The target is a KTSC domain-containing protein from Bradyrhizobium, possibly a single domain of it: MSHAQMSQAYVIEVSDRTAGIVVSDNRGFCFFSSDRAFDGLDGGYFGSARAAERAVRALLQQRRPAS

The starting binder is a 119-residue nanobody: QVQLQESGGGLVQAGGSLRLSCAASGTISNIILSGWYRQAPGKQREWVAGISRGGRTNYADFVKGRFTISRDNAKNTVFLQMNSLKPEDTAVYYCNRYILSDGRFYEPWGKGTQVTVSS

This is the structural model for those sequences.
């Protein structure tokens, strides 16, 4: 709660993996990837942190392994 | 522990320039995003600029075109070049990092550096 005032950053975690963060601005939530596996979503804008989480989860469900 | 130290602040006339530096010390892994924020007396701290893992930059609307964020990965240092400064840019400027370490998210902040722009 108080954290959102300073940075408005939210950690995106799915399936025991930290994928990155989203930072809110006047256009929405921008995703910043923490790992090469999620770089395809880097710089993307989402309507909410939950929307970004869904996109990350969908990416992980692809059968291509991330090493 | 990661410690951040800002430098480069000072007193400058309107229209002038300053270059802020944010050096990191300690063991640093996976930095997701490095950022600059500012806070004027009686106001909320506000985001100024950020640079991602891959080097992509973002700026708040009020600073677009006047400020440039950059970094030197070899020195673990992030810079903010501030041009065409205005009195309303007067604030304490803070840097931070968003770091993922051992599965935990860590957000160190510097102590800040004062920028004062006189008319």
């Amino acid at each position: 709660m108080s954290h959102a005032q300073m940075s408005q950053a939210y950690v995106i975690e799915v399936s025991d993996r930290t994928a990155g963060i989203v930072v809110s601005d006047n256009r929405g939530f921008c995703f910043f990837s923490s790992d090469r596996a999620f770089d395809g979503l880097d710089g993307g804008y989402f309507g909410s942190a939950r929307a970004a989480e869904r996109a990350v989860r969908a990416l992980l469900q692809q059968r291509r392994p991330a090493s | 522990q990661v410690q951040l130290q800002e430098s480069g602040g000072g007193l400058v006339q309107a229209g002038g320039s300053l270059r802020l530096s944010c050096a990191a010390s300690g063991t640093i892994s996976n930095i997701i995003l490095s950022g600059w924020y500012r806070q004027a007396p009686g106001k909320q701290r506000e985001w100024v600029a950020g640079i991602s893992r891959g080097g992509r930059t973002n700026y708040a609307d009020f600073v677009k075109g006047r400020f440039t964020i950059s970094r030197d990965n070899a020195k673990n240092t992030v810079f903010l070049q501030m041009n065409s400064l205005k009195p309303e840019d007067t604030a304490v400027y803070y840097c931070n990092r968003y770091i993922l370490s051992d599965g935990r998210f860590y957000e160190p902040w510097g102590k800040g550096t004062q920028v004062t722009v006189s008319s």

The site centres on target strands carrying Ala9, Val11, Thr18, Ile21 and Phe32, a largely hydrophobic surface bordered by Ser34 and the acidic Asp39 and Asp42. The binder's CDR1 and CDR3 loops cover the hydrophobic part, while CDR2 reaches the acidic edge. Numbering is sequential along each chain and follows no antibody scheme.

Every structure and outcome here comes from computation, and none from an experiment. Each candidate mutates the binder and is compared with the baseline, the best design so far.

## Candidate 1: position 32

Ile32→Val shortens a CDR1 side chain that rests against target Ile21, Phe32 and Ser34. Versus the baseline, it is predicted to bind about equally well, and is not kept. Valine reaches the same residues, so the extra methyl group seems dispensable.

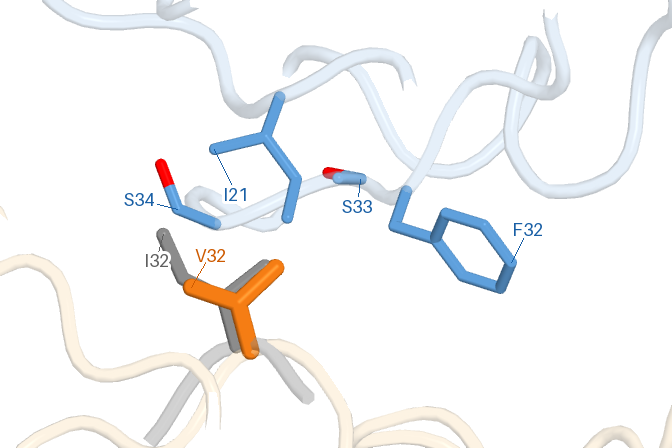
Ile32→Val beside target Ile21, Phe32 and Ser34, with the old side chain gray, the new one orange and target residues blue. These views use one predicted model apiece and draw its polar contacts as dashes; the text follows the consensus of the predictions, so the two can differ.

## Candidate 2: position 100

Here Leu100→Ile is examined, at a CDR3 residue lying against target Thr18. Predicted binding is essentially unaffected, and the baseline stands. Isoleucine also meets that threonine, suggesting that either branching pattern fits.

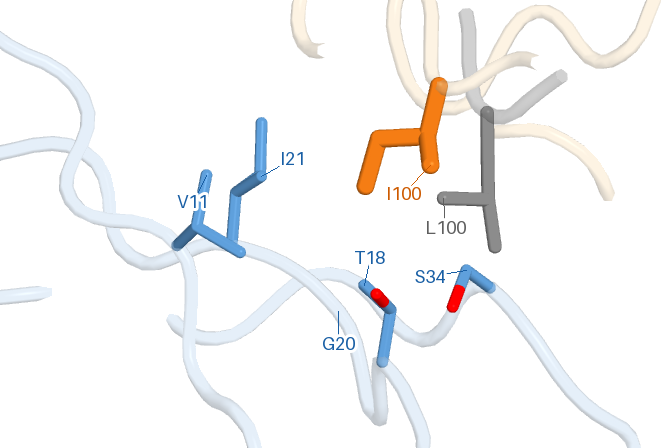
Leu100→Ile near target Val11, Thr18, Gly20 and Ile21.

## Candidate 3: position 98

Tyr98→Leu removes a CDR3 aromatic ring that covers target Ala9 and Ile21. The variant's predicted affinity is far lower than the baseline's, and tyrosine stays. The binder can no longer be placed reliably, so leucine's contacts are unknown. Hydrophobicity alone is apparently insufficient here, and the ring's reach and flat face may matter.

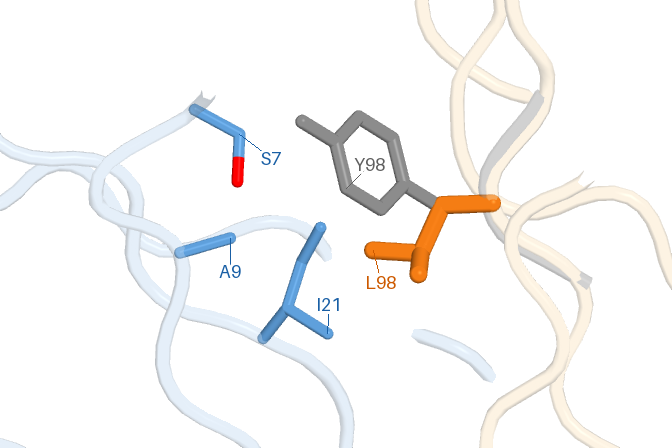
Tyr98→Leu, laid onto the earlier design's pose, with target Ser7, Ala9 and Ile21.

## Candidate 4: position 107

Glu107→Ile replaces an acidic CDR3 residue that has no consistent contact with the target. The prediction marks it as probably a neutral change, and it is set aside. Isoleucine finds no lasting partner either, which fits the lack of effect.

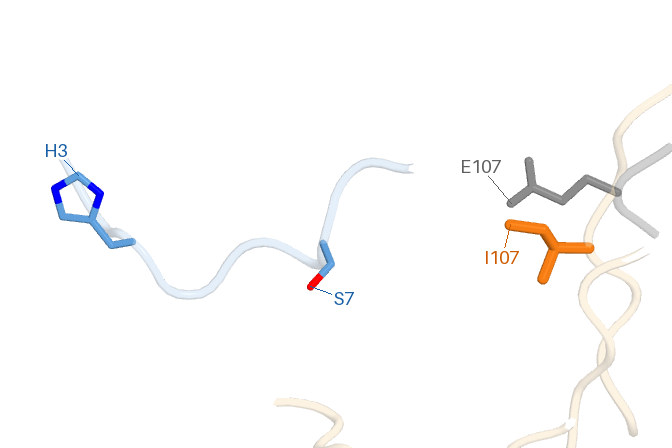
Glu107→Ile with target His3 and Ser7.

## Candidate 5: position 52

Ser52→Ala takes the hydroxyl off a CDR2 residue that touches target Phe32. The mutation is computed to be affinity-neutral, and serine remains. Alanine preserves the contact with the ring, so the hydroxyl seems to add little in this baseline.

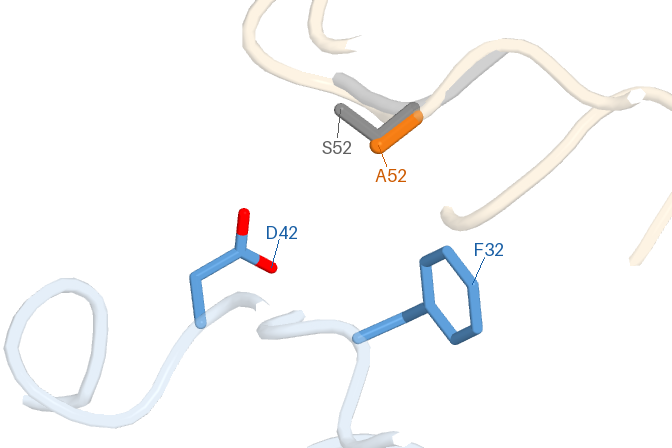
Ser52→Ala beside target Phe32 and Asp42.

## Candidate 6: position 30

Asn30→Ser shortens a CDR1 residue that hydrogen-bonds to the backbone of target Ser34. Given this mutation, binding is expected to be about unaltered, so the baseline holds. Serine loses the bond and gains no stable replacement. Such a bond may be worth little because water can satisfy the same groups.

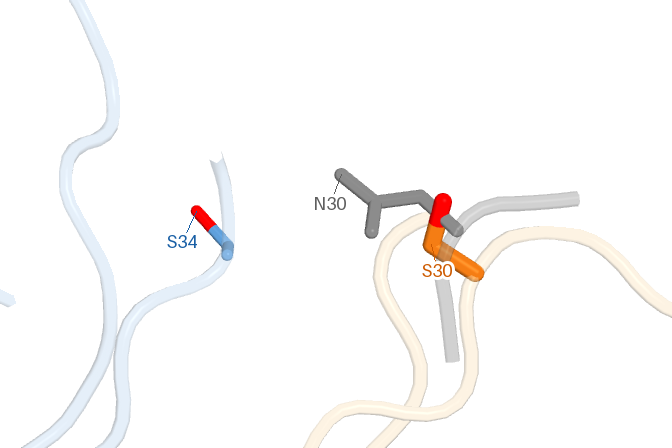
Asn30→Ser near target Ser34.

## Candidate 7: positions 32, 56 and 100

Ile32→Val/Arg56→Tyr/Leu100→Ile alters all three loops. Binder Ile32 touches target Ile21, Phe32 and Ser34, and binder Leu100 touches target Thr18. In CDR2, Arg56 lies against target Phe32 and forms a salt bridge with target Asp42. Versus the baseline, the combination is predicted to bind better, and it becomes the new baseline.

Val32 keeps the old contacts, Tyr56 gives up the salt bridge and sits against target Phe32 and Gly43, and Ile100 spreads across target Thr18, Gly20 and Ile21. New hydrogen bonds join binder Ser52 to target Asp42 and binder Asn58 to target Tyr45, while binder Asn30 loses its backbone bond. The mutations at 32 and 100 are each neutral alone, but Tyr56 is not tested alone, so the gain could depend on the combination.

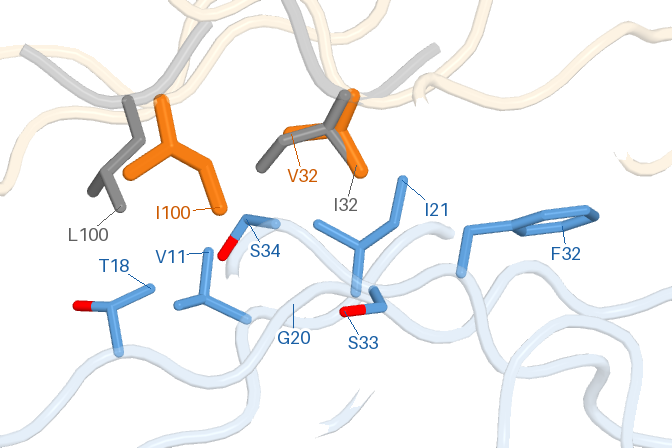
Ile32→Val and Leu100→Ile with target Thr18, Gly20, Ile21, Phe32 and Ser34.

## Candidate 8: position 54

Here the mutation is Gly54→Ala, at a CDR2 residue that only grazes target Asp42. Modelled binding is largely unaffected, and alanine is not adopted. It brushes target Asp39 and Asp42, probably too lightly to count.

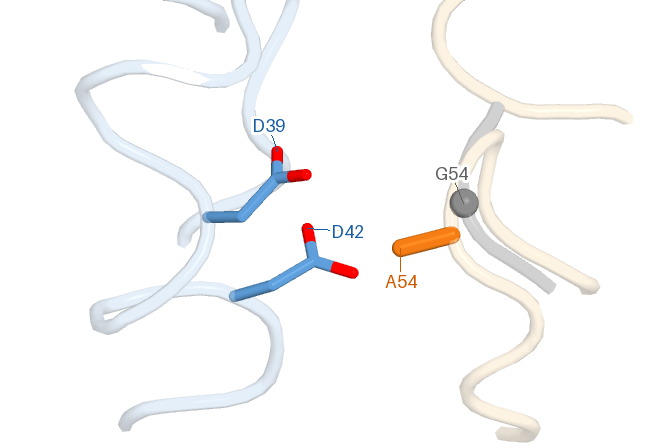
Gly54→Ala near target Asp39 and Asp42.

## Candidate 9: position 107

Glu107→Ile returns on the current baseline, where the glutamate still lacks a regular target partner. The variant's predicted affinity is higher, and it is carried forward.

Ile107 makes no persistent contact, and binder Ile100 loses its contact with target Gly20, so the contacts do not explain the gain. The same mutation is neutral in candidate 4, showing that an outcome can depend on the surrounding sequence.

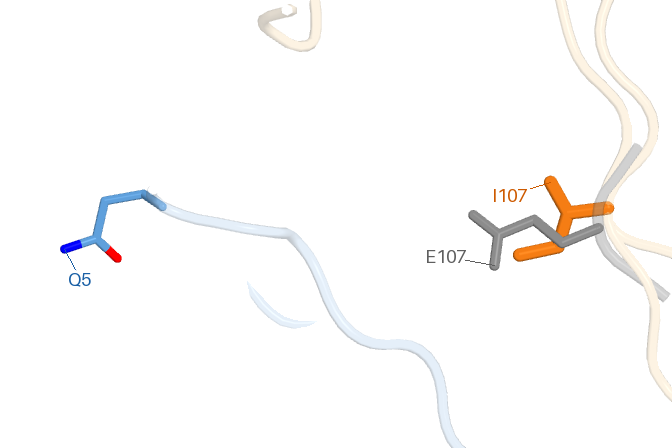
Glu107→Ile with target Gln5.

## Candidate 10: positions 33, 98 and 105

Leu33→Lys/Tyr98→Arg/Phe105→Ile changes residues that converge on target Ile21. Binder Leu33 also touches target Phe32, binder Tyr98 touches target Ala9 and Val23, and binder Phe105 touches target Ala9 and Val11. By prediction this is probably a far worse binder, and it is dropped.

No dependable bound arrangement emerges. Burying two positive charges on a hydrophobic surface while removing two aromatic rings is plausibly costly, though the mutations' separate effects are unknown.

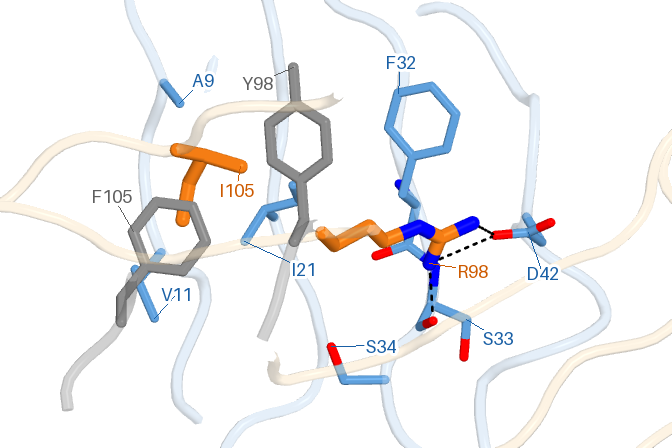
Tyr98→Arg and Phe105→Ile with target Ala9, Val11, Ile21 and Phe32.

## Candidate 11: position 54

Gly54→Ile puts a bulky, branched side chain where glycine just skims target Asp42. The computation classes it as affinity-enhancing, and it joins the baseline.

Ile54 settles against target Asp39 and Asp42. Meanwhile binder Ile100 regains target Gly20 and loses target Val11. Since alanine at 54 makes little difference, the likely advantage is reach: even acidic residues have carbon atoms that a long enough nonpolar side chain can lean on.

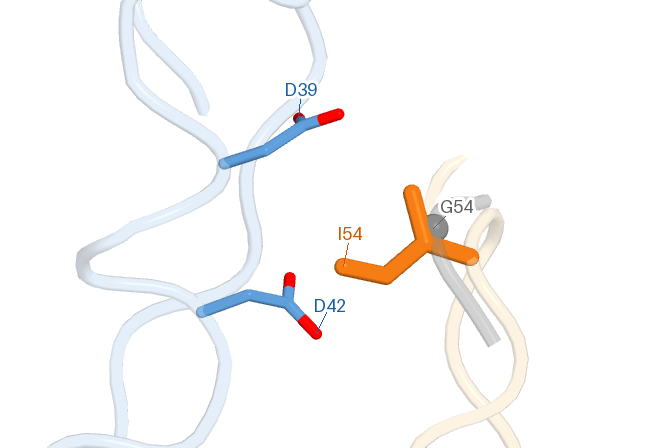
Gly54→Ile beside target Asp39 and Asp42.

## Candidate 12: positions 56, 100 and 107

The mutations are Tyr56→Ile/Ile100→Leu/Ile107→Met. The tyrosine rests on target Phe32 and Gly43, binder Ile100 covers target Thr18, Gly20 and Ile21, and binder Ile107 has no stable contact. Given these changes, binding is expected to diminish, so none is kept.

Ile56 leaves target Phe32 and only grazes target Asp42 and Gly43. Leu100 trades target Ile21 for Val11, and Met107 stays unengaged. Poorer coverage of the hydrophobic centre may explain the loss, but no single mutation can be blamed.

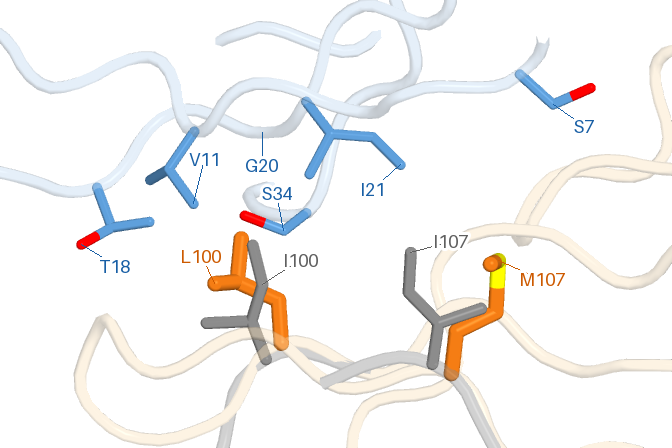
Ile100→Leu and Ile107→Met with target Ser7, Val11, Thr18, Gly20 and Ile21.

## Candidate 13: positions 56, 101 and 105

Tyr56→Thr/Ser101→Arg/Phe105→Leu replaces two rings and adds a charge. The tyrosine contacts target Phe32 and Gly43, the CDR3 serine has no regular partner, and the phenylalanine spans target Ala9, Val11 and Ile21. Versus the baseline, this candidate is predicted to bind better, and all three mutations carry forward.

Thr56 hydrogen-bonds to target Asp42, Arg101 makes no lasting contact, and Leu105 retains only target Ala9. The new bond may offset the lost packing, but its contribution is not isolated. Neither ring appears essential in this combination.

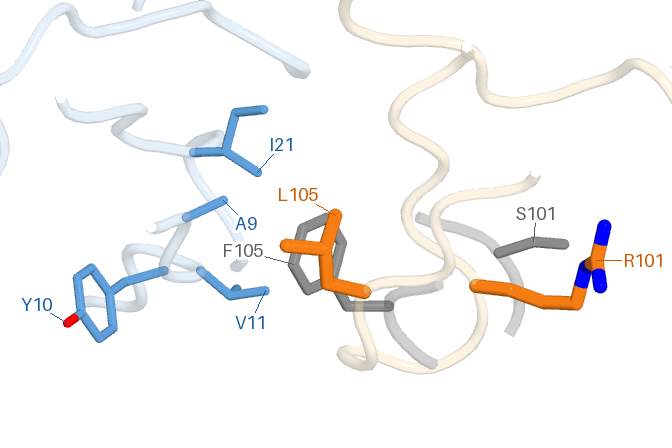
Phe105→Leu and Ser101→Arg with target Ala9, Tyr10, Val11 and Ile21.

## Candidate 14: position 105

Here Leu105→Met is examined, replacing a leucine that touches target Ala9. Computed binding is about the same, and leucine stays. The flexible methionine reaches target Ile21 as well as Ala9, which suggests that extra packing from this position brings little.

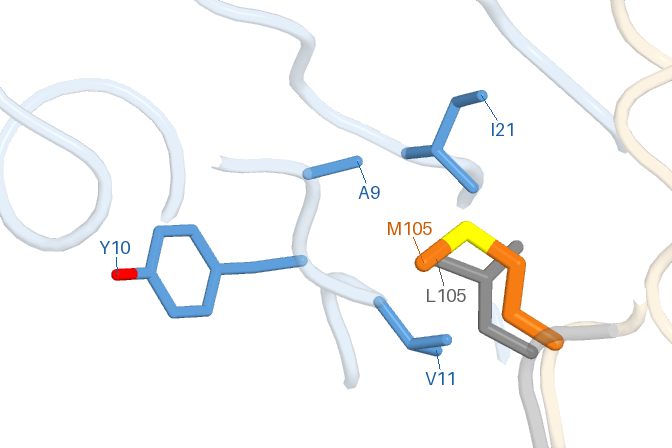
Leu105→Met near target Ala9, Val11 and Ile21.

## Candidate 15: positions 53, 103 and 107

Arg53→Asn/Gly103→Ile/Ile107→Glu spans CDR2 and CDR3. The arginine hydrogen-bonds to target Ser33, including its backbone, lies against target Ser34 and forms a salt bridge with target Asp39. The glycine skims target Val11, Glu13 and Thr18, and the isoleucine has no steady partner. The variant's predicted affinity is far lower, and the baseline is retained.

Asn53 holds none of arginine's contacts, Ile103 merely brushes target Val11 and Thr18, and Glu107 remains unengaged. Losing the arginine's network is a plausible cause, although restricting a flexible glycine and reversing candidate 9 could also contribute.

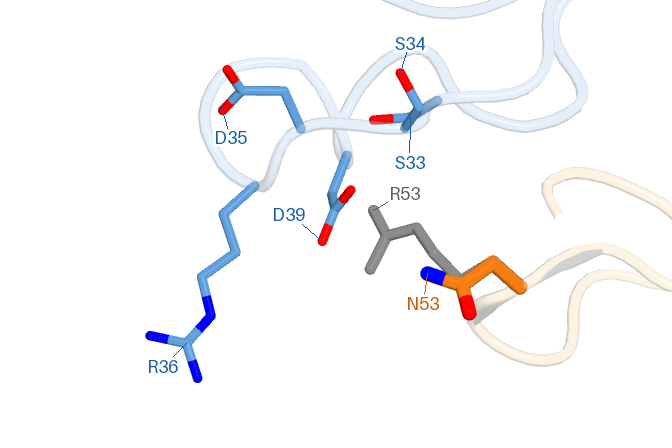
Arg53→Asn with target Ser33, Ser34, Asp35 and Asp39.

## Candidate 16: position 104

Arg104→Pro constrains the CDR3 backbone at a residue in marginal contact with target Val11. The prediction reads as probably a neutral change, and arginine is kept. Proline has no consistent contact, while neighbouring Leu105 picks up target Val11 and Ile21. Again, more packing from position 105 comes without a clear benefit.

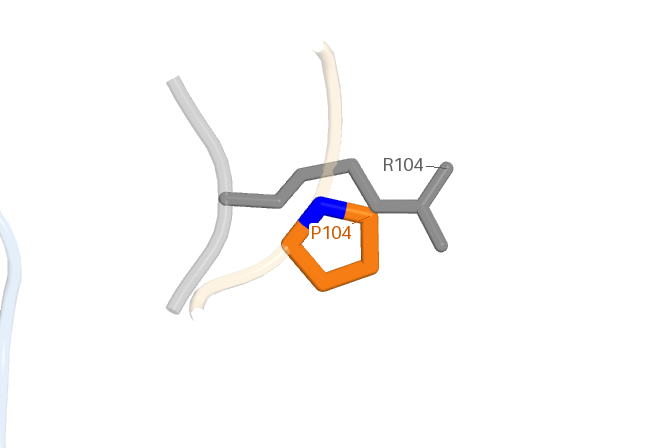
Arg104→Pro, with no target residue close enough to be drawn.

## Candidate 17: positions 56, 59 and 100

The mutations are Thr56→Asp/Tyr59→Arg/Ile100→Tyr. The threonine hydrogen-bonds to target Asp42, the CDR2 tyrosine makes a backbone hydrogen bond with target Arg27, and the isoleucine covers target Thr18, Gly20 and Ile21. The set is computed to be strongly affinity-reducing and is discarded.

Asp56 puts a negative charge close to target Asp42, and Arg59 has no stable contact. Tyr100 leaves target Gly20 and Ile21, rests on target Val11 and Thr18, and hydrogen-bonds to target Glu13 and Thr18. Binder Asn58 gains hydrogen bonds to target Arg27 and Tyr45. Charge repulsion and lost central packing may outweigh these new bonds, though the causes cannot be separated.

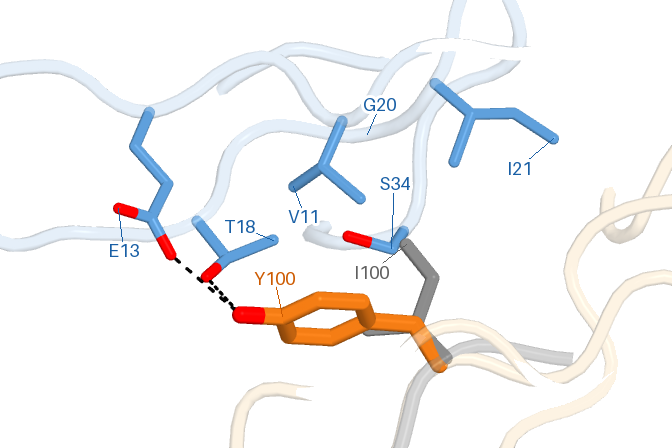
Ile100→Tyr with target Val11, Glu13, Thr18, Gly20 and Ile21.

## What this target wants

Candidate 13 is the best design overall, predicted to bind far better than the start: QVQLQESGGGLVQAGGSLRLSCAASGTISNIVLSGWYRQAPGKQREWVAGISRIGTTNYADFVKGRFTISRDNAKNTVFLQMNSLKPEDTAVYYCNRYIIRDGRLYIPWGKGTQVTVSS

It carries Ile32→Val/Gly54→Ile/Arg56→Thr/Leu100→Ile/Ser101→Arg/Phe105→Leu/Glu107→Ile, and its interface is modelled with confidence.

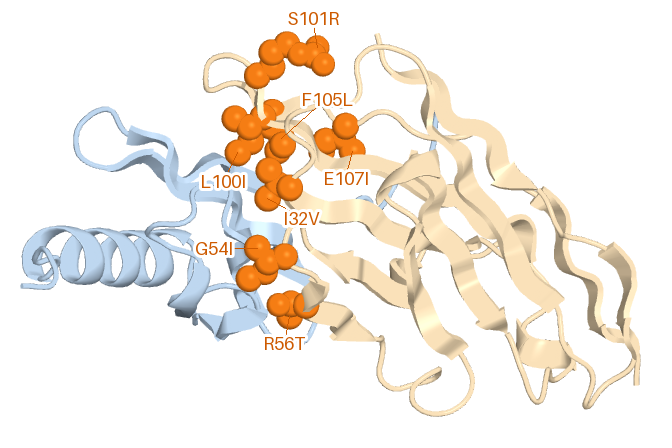
The whole final complex, with the target pale blue, the binder pale orange and side chains that differ from the start as orange spheres.

The predictions favor nonpolar cover for the target's strands. Binder Val32 and Leu33 meet target Ile21 and Phe32, binder Tyr98 spans target Ala9, Ile21 and Val23, and binder Ile100 covers target Thr18, Gly20 and Ile21. Position 98 appears to need its aromatic side chain, whereas 32 and 105 accept more than one hydrophobic residue.

At the acidic edge, they favor arginine at binder position 53 to pair with target Asp39, isoleucine's bulk at 54, and small hydroxyl side chains at 52 and 56 that bond to target Asp42. Binder Tyr59 and Asp61 engage target Arg27 through a backbone hydrogen bond and a salt bridge, respectively. Isoleucine at binder position 107 helps in one background, for reasons the contacts do not reveal.

The predictions argue against replacing binder Tyr98. With less certainty, because the evidence comes from combined mutations, they also disfavor putting charges on the hydrophobic centre, removing binder Arg53, or placing an acid beside target Asp42.